Client: The target is a DeoR C terminal sensor domain-containing protein from Megamonas, possibly just one domain of it: MVNFFFIGTDGYSSKIGFTNKDQMRAQAVRDMALQAEYVIVLTESEKFSKHSVVPLNLKDSVKIVITDNHITDIIKAELESKHIQVIIS

The starting design is a 94-residue minibinder: SKLSALGIALALALLRRRLNKKYGDNSEKAKKAFRKALAKLILYLGLMYGLNVSVANAVPKPIKAEDVDPNDPDVQQGAKDFEKKHKALVDAAN

Computed backbone of the complex, before any changes:
């Protein structure tokens, strides 16, 4: 059991959500996220314009996204519409 | 608890802001420094406050909480930030 699971990502799209470059790392992330109470994504805003190949399929598990102030208003609003709290550093 | 997760997230946000100020906003040096320090801070806070934490895909190499240097300045300041932010969140929730 993990209370807090902090992850990085390789990409994001509105349709797929967060993505990763590596199938095995993505599967390990999915397995841990199922056991975690809170999933927190730490990523650079650049990743929101990149599309990597393997979906993380985290759906409603992500509660917080921490990113920089170059995130677009559109992406920020989209994340917030999914009940994700966005923290800008 | 949610407040503990949020406290850690705010401490990490402040760590990133300090490193951006030190090395240049979103510079490669600031990003590299943040990736090195973020797992150390998360694991240190987990150890110090008895939180069950895990970090993946955010660091170049796996590290363990017991290997974190407690005298690392980024870790020390991050812990101070966590204490302050977490207390404020708890006080606001009451």
């Amino acid at each position: 059991m993990v209370n807090f699971f902090f992850i990085g990502t390789d990409g994001y799209s509105s349709k797929i959500g967060f993505t990763n470059k590596d199938q095995m790392r993505a599967q390990a992330v999915r397995d841990m996220a199922l056991q975690a109470e809170y999933v927190i994504v730490l990523t650079e805003s650049e990743k929101f314009s990149k599309h990597s190949v393997v979906p993380l399929n985290l759906k409603d598990s992500v509660k917080i996204v921490i990113t920089d102030n170059h995130i677009t208003d559109i992406i920020k609003a989209e994340l917030e519409s999914k009940h994700i709290q966005v923290i800008i550093s | 608890s949610k407040l503990s997760a949020l406290g850690i997230a705010l401490a990490l946000a402040l760590l990133r802001r300090r490193l951006n100020k030190k090395y240049g906003d979103n510079s490669e040096k600031a990003k590299k420094a943040f990736r090195k320090a973020l797992a150390k801070l998360i694991l240190y806070l987990g150890l110090m406050y008895g939180l069950n934490v895990s970090v993946a895909n955010a660091v170049p190499k796996p590290i363990k909480a017991e290997d974190v240097d407690p005298n690392d300045p980024d870790v020390q300041q991050g812990a101070k930030d966590f204490e302050k932010k977490h207390k404020a969140l708890v006080d606001a929730a009451n």

Where does it sit?

Consultant: Its first helix lies across target Phe4, Phe6, Ile64, Ile66 and Ile87. Binder residues 52 to 56 pair backbone to backbone with the target's Asn3 to Gly8 stretch, and the second helix reaches target Glu44 and Glu46. Structures and outcomes here are all computed, so a predicted interface decides each verdict, with no assay involved. Each candidate is compared with the incumbent, the best design so far.

Client: What do the binder swaps Arg16→Pro and Arg17→Lys do?

Consultant: Predicted affinity is far lower. These first-helix arginines hydrogen-bond to target Ser89 and the Ile88 backbone, respectively, and the candidate has no reliable placement. Proline probably disrupts the helix, though its effect isn't isolated.

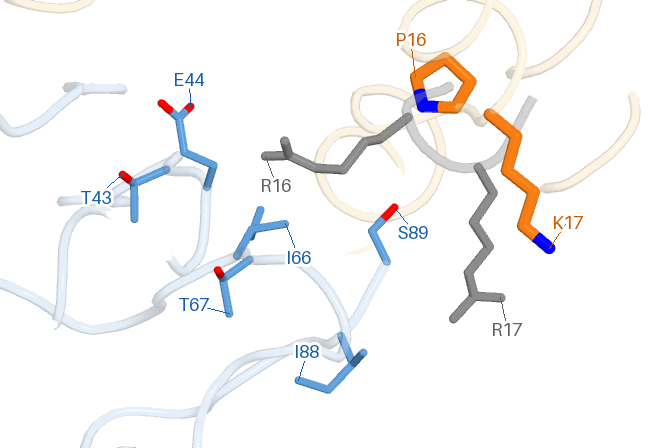
Arg16→Pro and Arg17→Lys near target Ile88 and Ser89, with old side chains gray, new ones orange and target residues blue. The close-ups each come from a single predicted structure, whose polar contacts are dashed; the text counts only contacts that most of the models share.

Client: How about Ala5→Trp with Leu10→Trp?

Consultant: That is expected to hurt badly. In the first helix, Ala5 rests on target Phe4 and Tyr38, and Leu10 on target Ile87. The model cannot place this candidate with confidence, perhaps because tryptophan is too bulky for one or both sites.

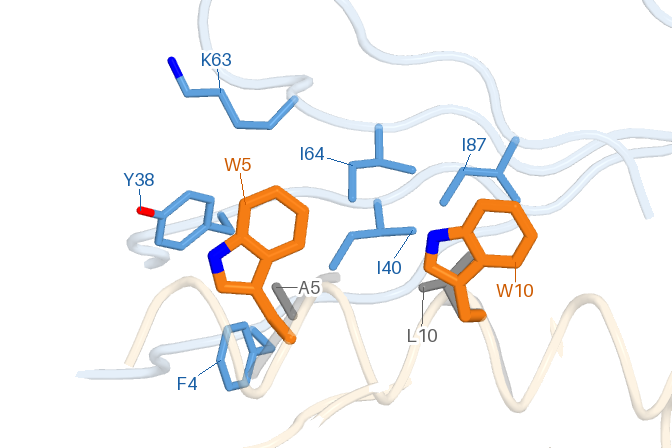
Ala5→Trp and Leu10→Trp beside target Phe4, Tyr38 and Ile87.

Client: And Leu6→Phe with Val53→Ile?

Consultant: The modelled interface deteriorates. On the helix, binder Phe6 keeps leucine's contact with target Gln85 and adds Ile64. On the strand, Ile53 keeps target Phe4 and adds Phe6. These gains don't explain the decline.

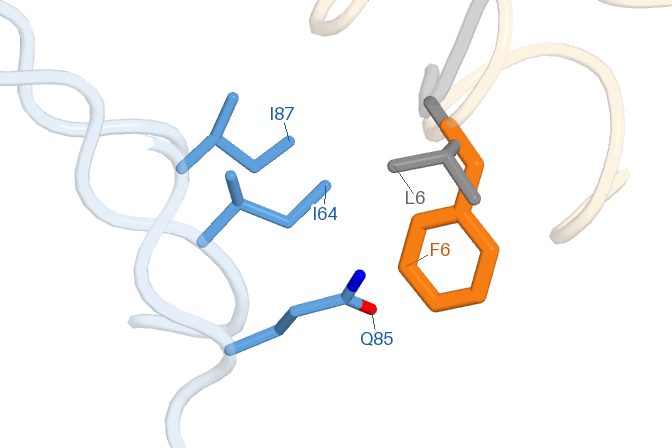
Leu6→Phe with target Ile64, Gln85 and Ile87.

Client: What happens with Ile8→Phe and Lys31→Asn?

Consultant: By the model, it is less likely to bind, and its position is uncertain. Ile8 touches target Phe6, while Lys31, in the second helix, lies against target Glu44 and forms a salt bridge with Glu46. Removing a positive charge beside those acids may be the cost.

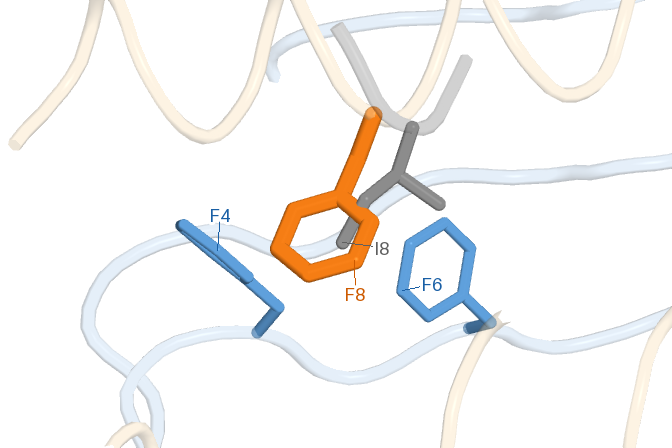
Ile8→Phe near target Phe4 and Phe6.

Client: Ser1→Phe together with Ala5→Lys?

Consultant: Predicted affinity drops sharply, and no dependable pose emerges. Ser1, at the binder's tip, only grazes the target, whereas Ala5 sits against target Phe4 and Tyr38. A long, charged lysine plausibly suits that aromatic patch poorly.

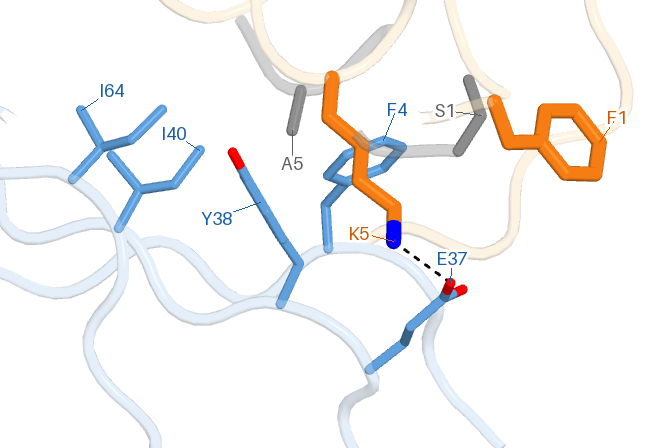
Ser1→Phe and Ala5→Lys near target Phe4, Glu37 and Tyr38.

Client: What about Lys2→Phe, Asn52→Phe and Ser54→Tyr?

Consultant: This candidate is far less likely to bind, by the model, which finds no convincing arrangement. Lys2 leans on target Tyr38, while Asn52 and Ser54 pair with the backbone of target Asn3, Phe4 and Phe6. Large rings might obstruct that pairing, but no single swap can be blamed.

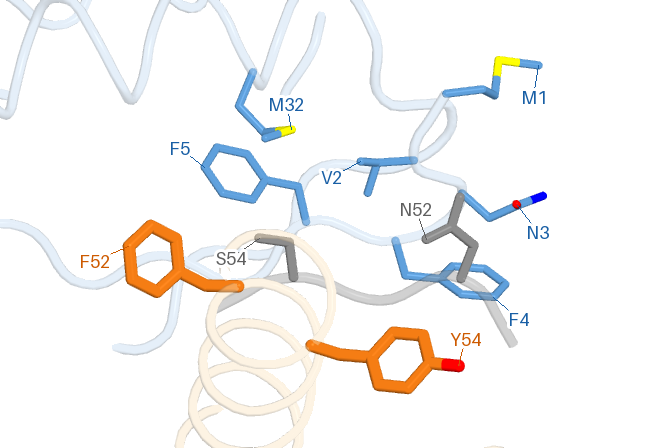
Asn52→Phe and Ser54→Tyr, overlaid on the earlier design's pose, along target Met1 to Phe5.

Client: How do Ala9→Leu and Asn26→Thr fare?

Consultant: They are expected to hurt greatly. Ala9 tucks the first helix against target Ile64 and Ile66, and loop residue Asn26 touches target Asp68 and hydrogen-bonds to His70. Leucine may overfill the space, or threonine may miss the bond; there is no trustworthy pose to settle it.

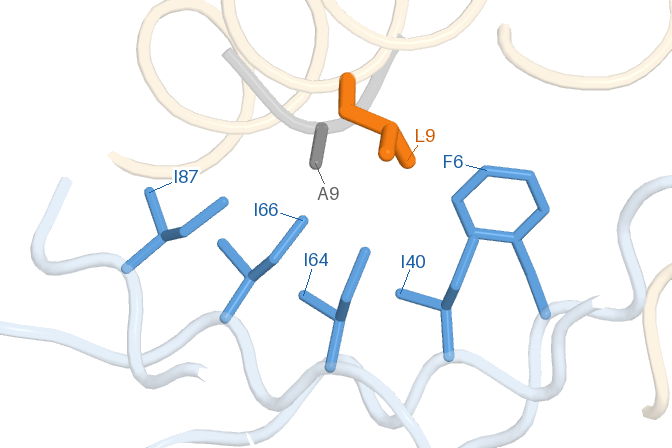
Ala9→Leu facing target Ile64 and Ile66.

Client: Suppose the swaps are Ser4→Ile, Val53→Ile and Asn57→Asp.

Consultant: Predicted affinity is about the same, so the starting design remains the incumbent. Ile4 touches target Phe4 as serine does, and Ile53 again adds target Phe6. Loop residue 57 trades target Gly8 for a salt bridge with Arg25, but binder Arg35 loses its bridge to target Glu44, which may cancel the gain.

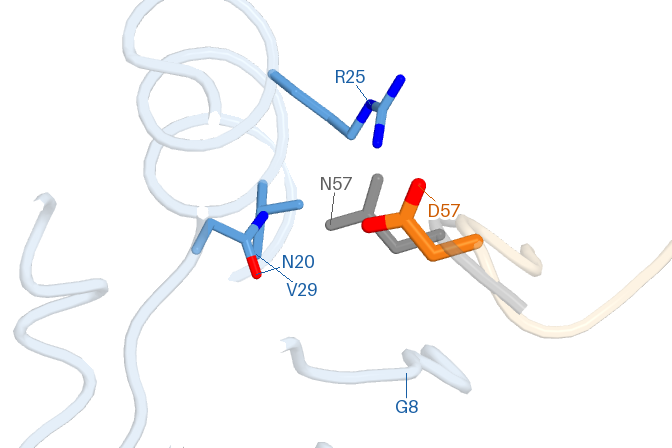
Asn57→Asp near target Gly8 and Arg25.

Client: And Lys2→Tyr with Ala58→Leu?

Consultant: Predicted affinity is much higher, making this the incumbent. Tyr2 keeps lysine's packing and backbone hydrogen bond with target Tyr38, while also reaching Ile64 and hydrogen-bonding to Gln85. In the loop after the binder's strand, Ala58 only skims the surface, but Leu58 settles on target Phe6, Ile7 and Gly8. Both larger side chains probably bury more nonpolar surface, though their shares can't be separated.

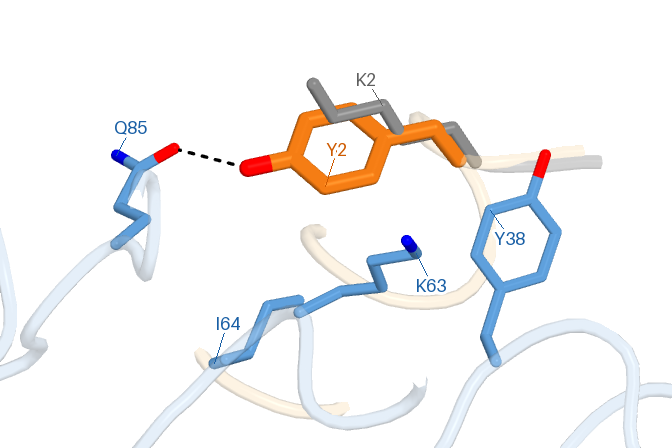
Lys2→Tyr among target Tyr38, Ile64 and Gln85.

Client: What do Leu51→Ile and Val55→Ala do on that background?

Consultant: They are expected to hurt. Loop residue 51 still meets target Phe4, and strand residue Ala55 rests on target Phe6, which valine hardly reaches. However, binder Leu12 loses target Leu42 and Ile66, so the first helix may sit less snugly.

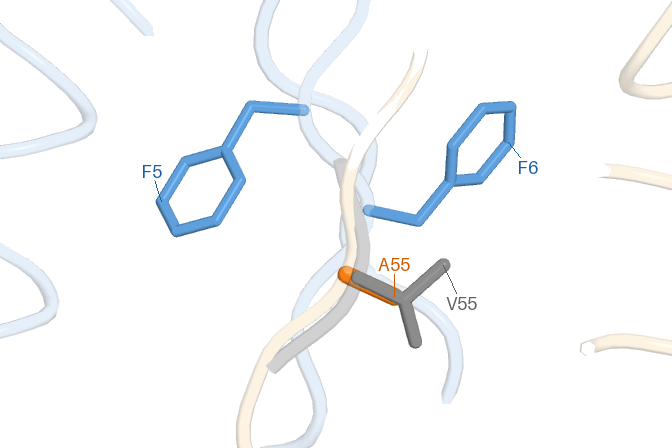
Val55→Ala beside target Phe5 and Phe6.

Client: How about Ala5→Ile and Ile8→Phe?

Consultant: The modelled interface holds roughly level, and neither swap is kept. Ile5 extends alanine's contact with target Phe4 to Tyr38 and Ile64, while binder Phe8 stays on target Phe6. Neighbouring contacts come and go, possibly balancing out. Position 5 thus seems to have room for a medium-sized hydrophobic residue.

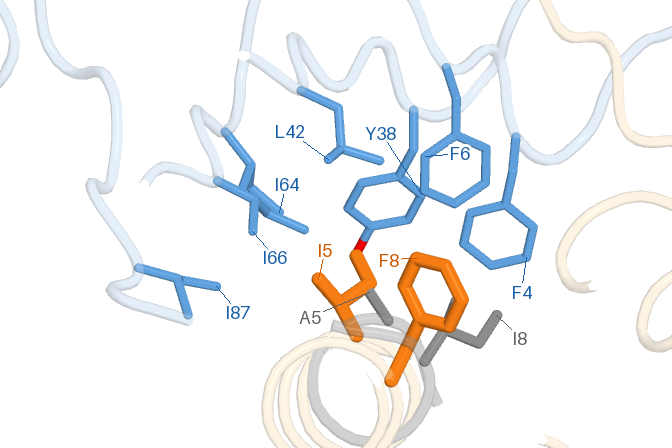
Ala5→Ile and Ile8→Phe near target Phe4, Phe6, Tyr38 and Ile64, with the old binder overlaid on the new pose.

Client: Tyr2→Thr with Asn52→Leu?

Consultant: Binding is less likely, by the model. Thr2 holds on to target Tyr38 but lacks tyrosine's reach to Ile64 and Gln85. Leu52 preserves the backbone pairing, yet its nonpolar side chain cannot make asparagine's hydrogen bond to the target's Met1 backbone. Either loss could be responsible.

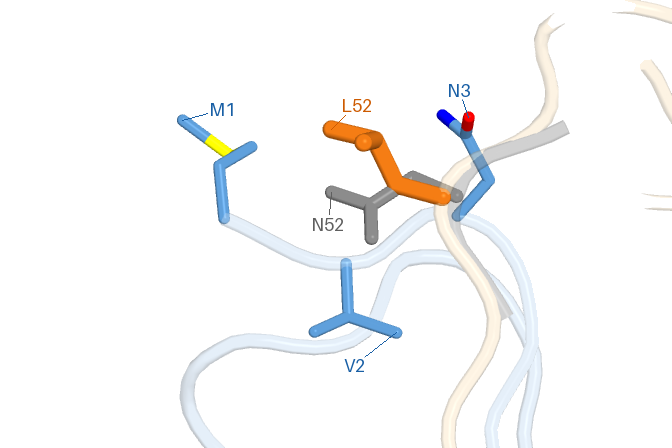
Asn52→Leu beside target Met1, Val2 and Asn3.

Client: What comes of Ala13→Glu and Arg16→Tyr?

Consultant: The modelled interface deteriorates severely. Both original residues touch target Ser89, and the incumbent's Arg16 forms a salt bridge with target Asp68. Glu13 merely brushes that serine, Tyr16 finds no lasting partner, and packing thins along the first helix. Glutamate may be unwelcome near the target's Asp68 and negatively charged chain end.

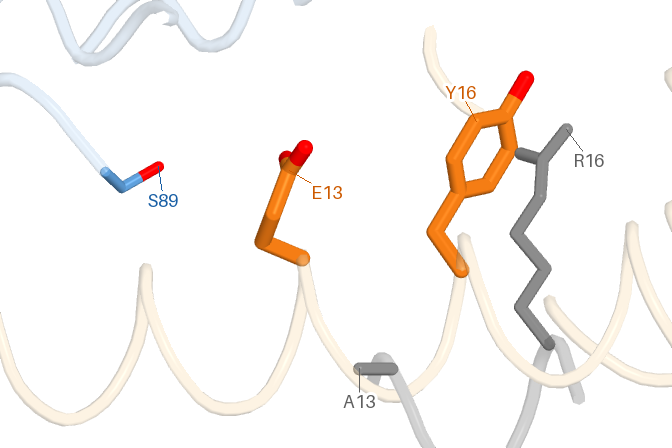
Ala13→Glu and Arg16→Tyr near target Ser89, with the old binder overlaid on the new pose.

Client: And Ile8→Met with Arg16→Gln?

Consultant: The pair is expected to help, and both swaps enter the incumbent. Met8 spans target Phe4 and Phe6, where isoleucine meets only the latter; its longer, flexible chain may fit the rings better. Gln16 gives up the bridge to target Asp68 but hydrogen-bonds to Ser89. Neither swap earns the credit alone.

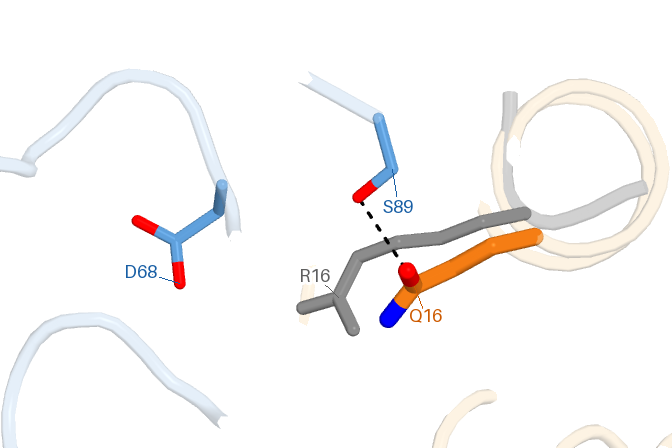
Arg16→Gln beside target Asp68 and Ser89.

Client: What about Gln16→Arg, Leu38→Ala and Asn57→Asp?

Consultant: The modelled interface improves, so all three carry forward. The restored Arg16 keeps glutamine's bond to target Ser89, adds one to the Thr43 backbone, and lies along Thr67 and Asp68. Asp57 retains target Gly8 while gaining a hydrogen bond to Asn20 and a salt bridge with Arg25. In the second helix, Leu38 has no consistent contact, and Ala38 just grazes target Leu42. The added polar contacts plausibly help, but Asp57 also appears in an earlier neutral candidate, so its value may depend on context.

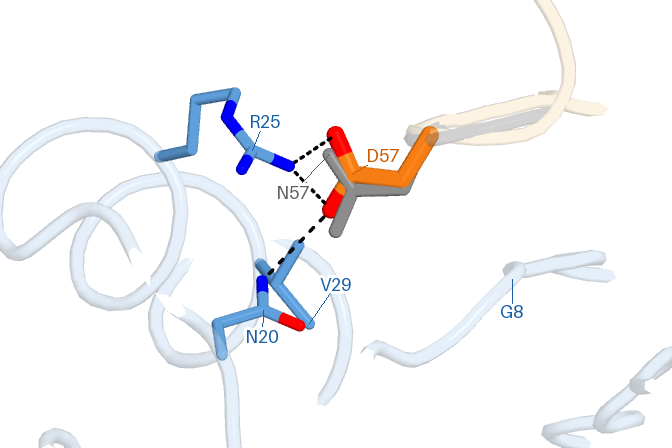
Asn57→Asp with target Gly8, Asn20 and Arg25.

Client: How do Ala9→Trp and Ile42→Trp fare?

Consultant: Predicted affinity is far lower, with no credible docking. Ala9 faces target Ile64 and Ile66, and Ile42, in the second helix, touches target Phe6. Along with the leucine candidate, this suggests little room at position 9, although each includes another swap.

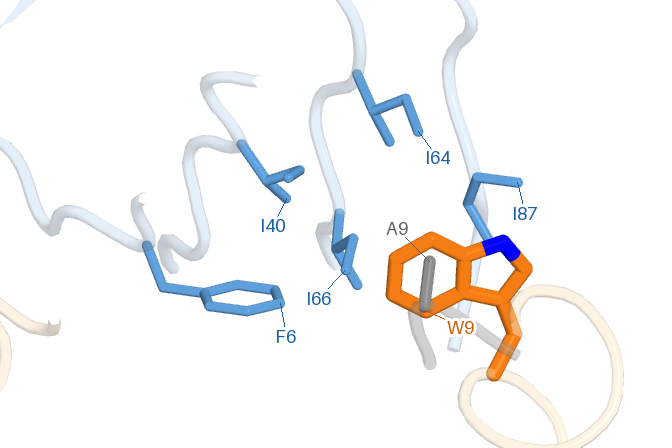
Ala9→Trp near target Phe6, Ile64 and Ile66.

Client: And Arg16→Met with Ser54→Met?

Consultant: By the model, it is about as likely to bind, and the incumbent stands. Met16 still lies along target Thr67, Asp68 and Ser89, without arginine's hydrogen bonds. Met54 keeps serine's strand pairing and also reaches target Met32, which may compensate.

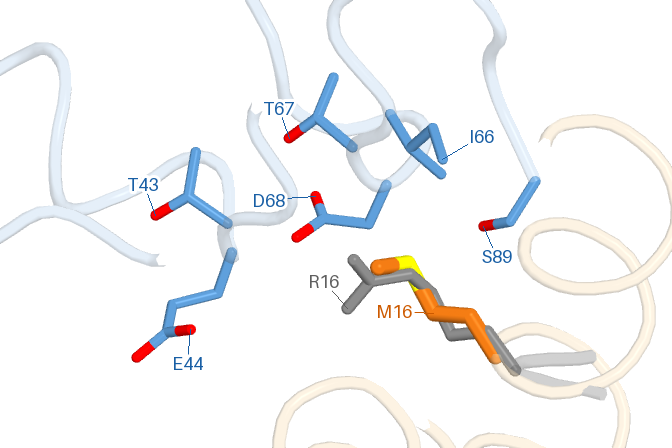
Arg16→Met beside target Thr67, Asp68 and Ser89.

Client: Which design ranks highest overall?

Consultant: The one carrying Lys2→Tyr, Ile8→Met, Leu38→Ala, Asn57→Asp and Ala58→Leu. Its predicted affinity is far higher than the start's, and its interface is modelled with confidence: SYLSALGMALALALLRRRLNKKYGDNSEKAKKAFRKAAAKLILYLGLMYGLNVSVADLVPKPIKAEDVDPNDPDVQQGAKDFEKKHKALVDAAN

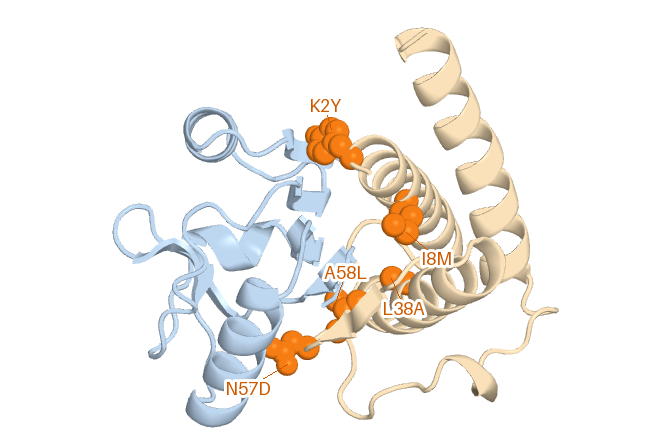
The whole final complex, with the target pale blue, the binder pale orange and side chains that differ from the start as orange spheres.

Client: So what does this target want from a binder?

Consultant: The predictions favor a hydrophobic helix face beside a paired strand. On the helix, that means a small Ala9 against target Ile64 and Ile66, alanine or isoleucine at 5, flexible Met8 over target Phe4 and Phe6, and leucines at 10 and 12. Along residues 52 to 56, they favor intact backbone pairing, with Asn52 supplying a side-chain hydrogen bond. The largest predicted gain comes jointly from Tyr2, which both packs and hydrogen-bonds, and nonpolar Leu58.

Around that core, they favor complementary polar groups: Lys31 and Arg35 near target Glu46 and Glu44, Asp57 near target Arg25, and arginines at 16 and 17 by the target's chain end. Position 16 also accepts glutamine or methionine alongside other swaps.

They disfavor candidates with bulk at 9, tryptophan or lysine at 5, glutamate at 13, proline or tyrosine at 16, or hydrophobic replacements for Asn52. Because every candidate combines swaps, each of these position-by-position preferences remains an inference.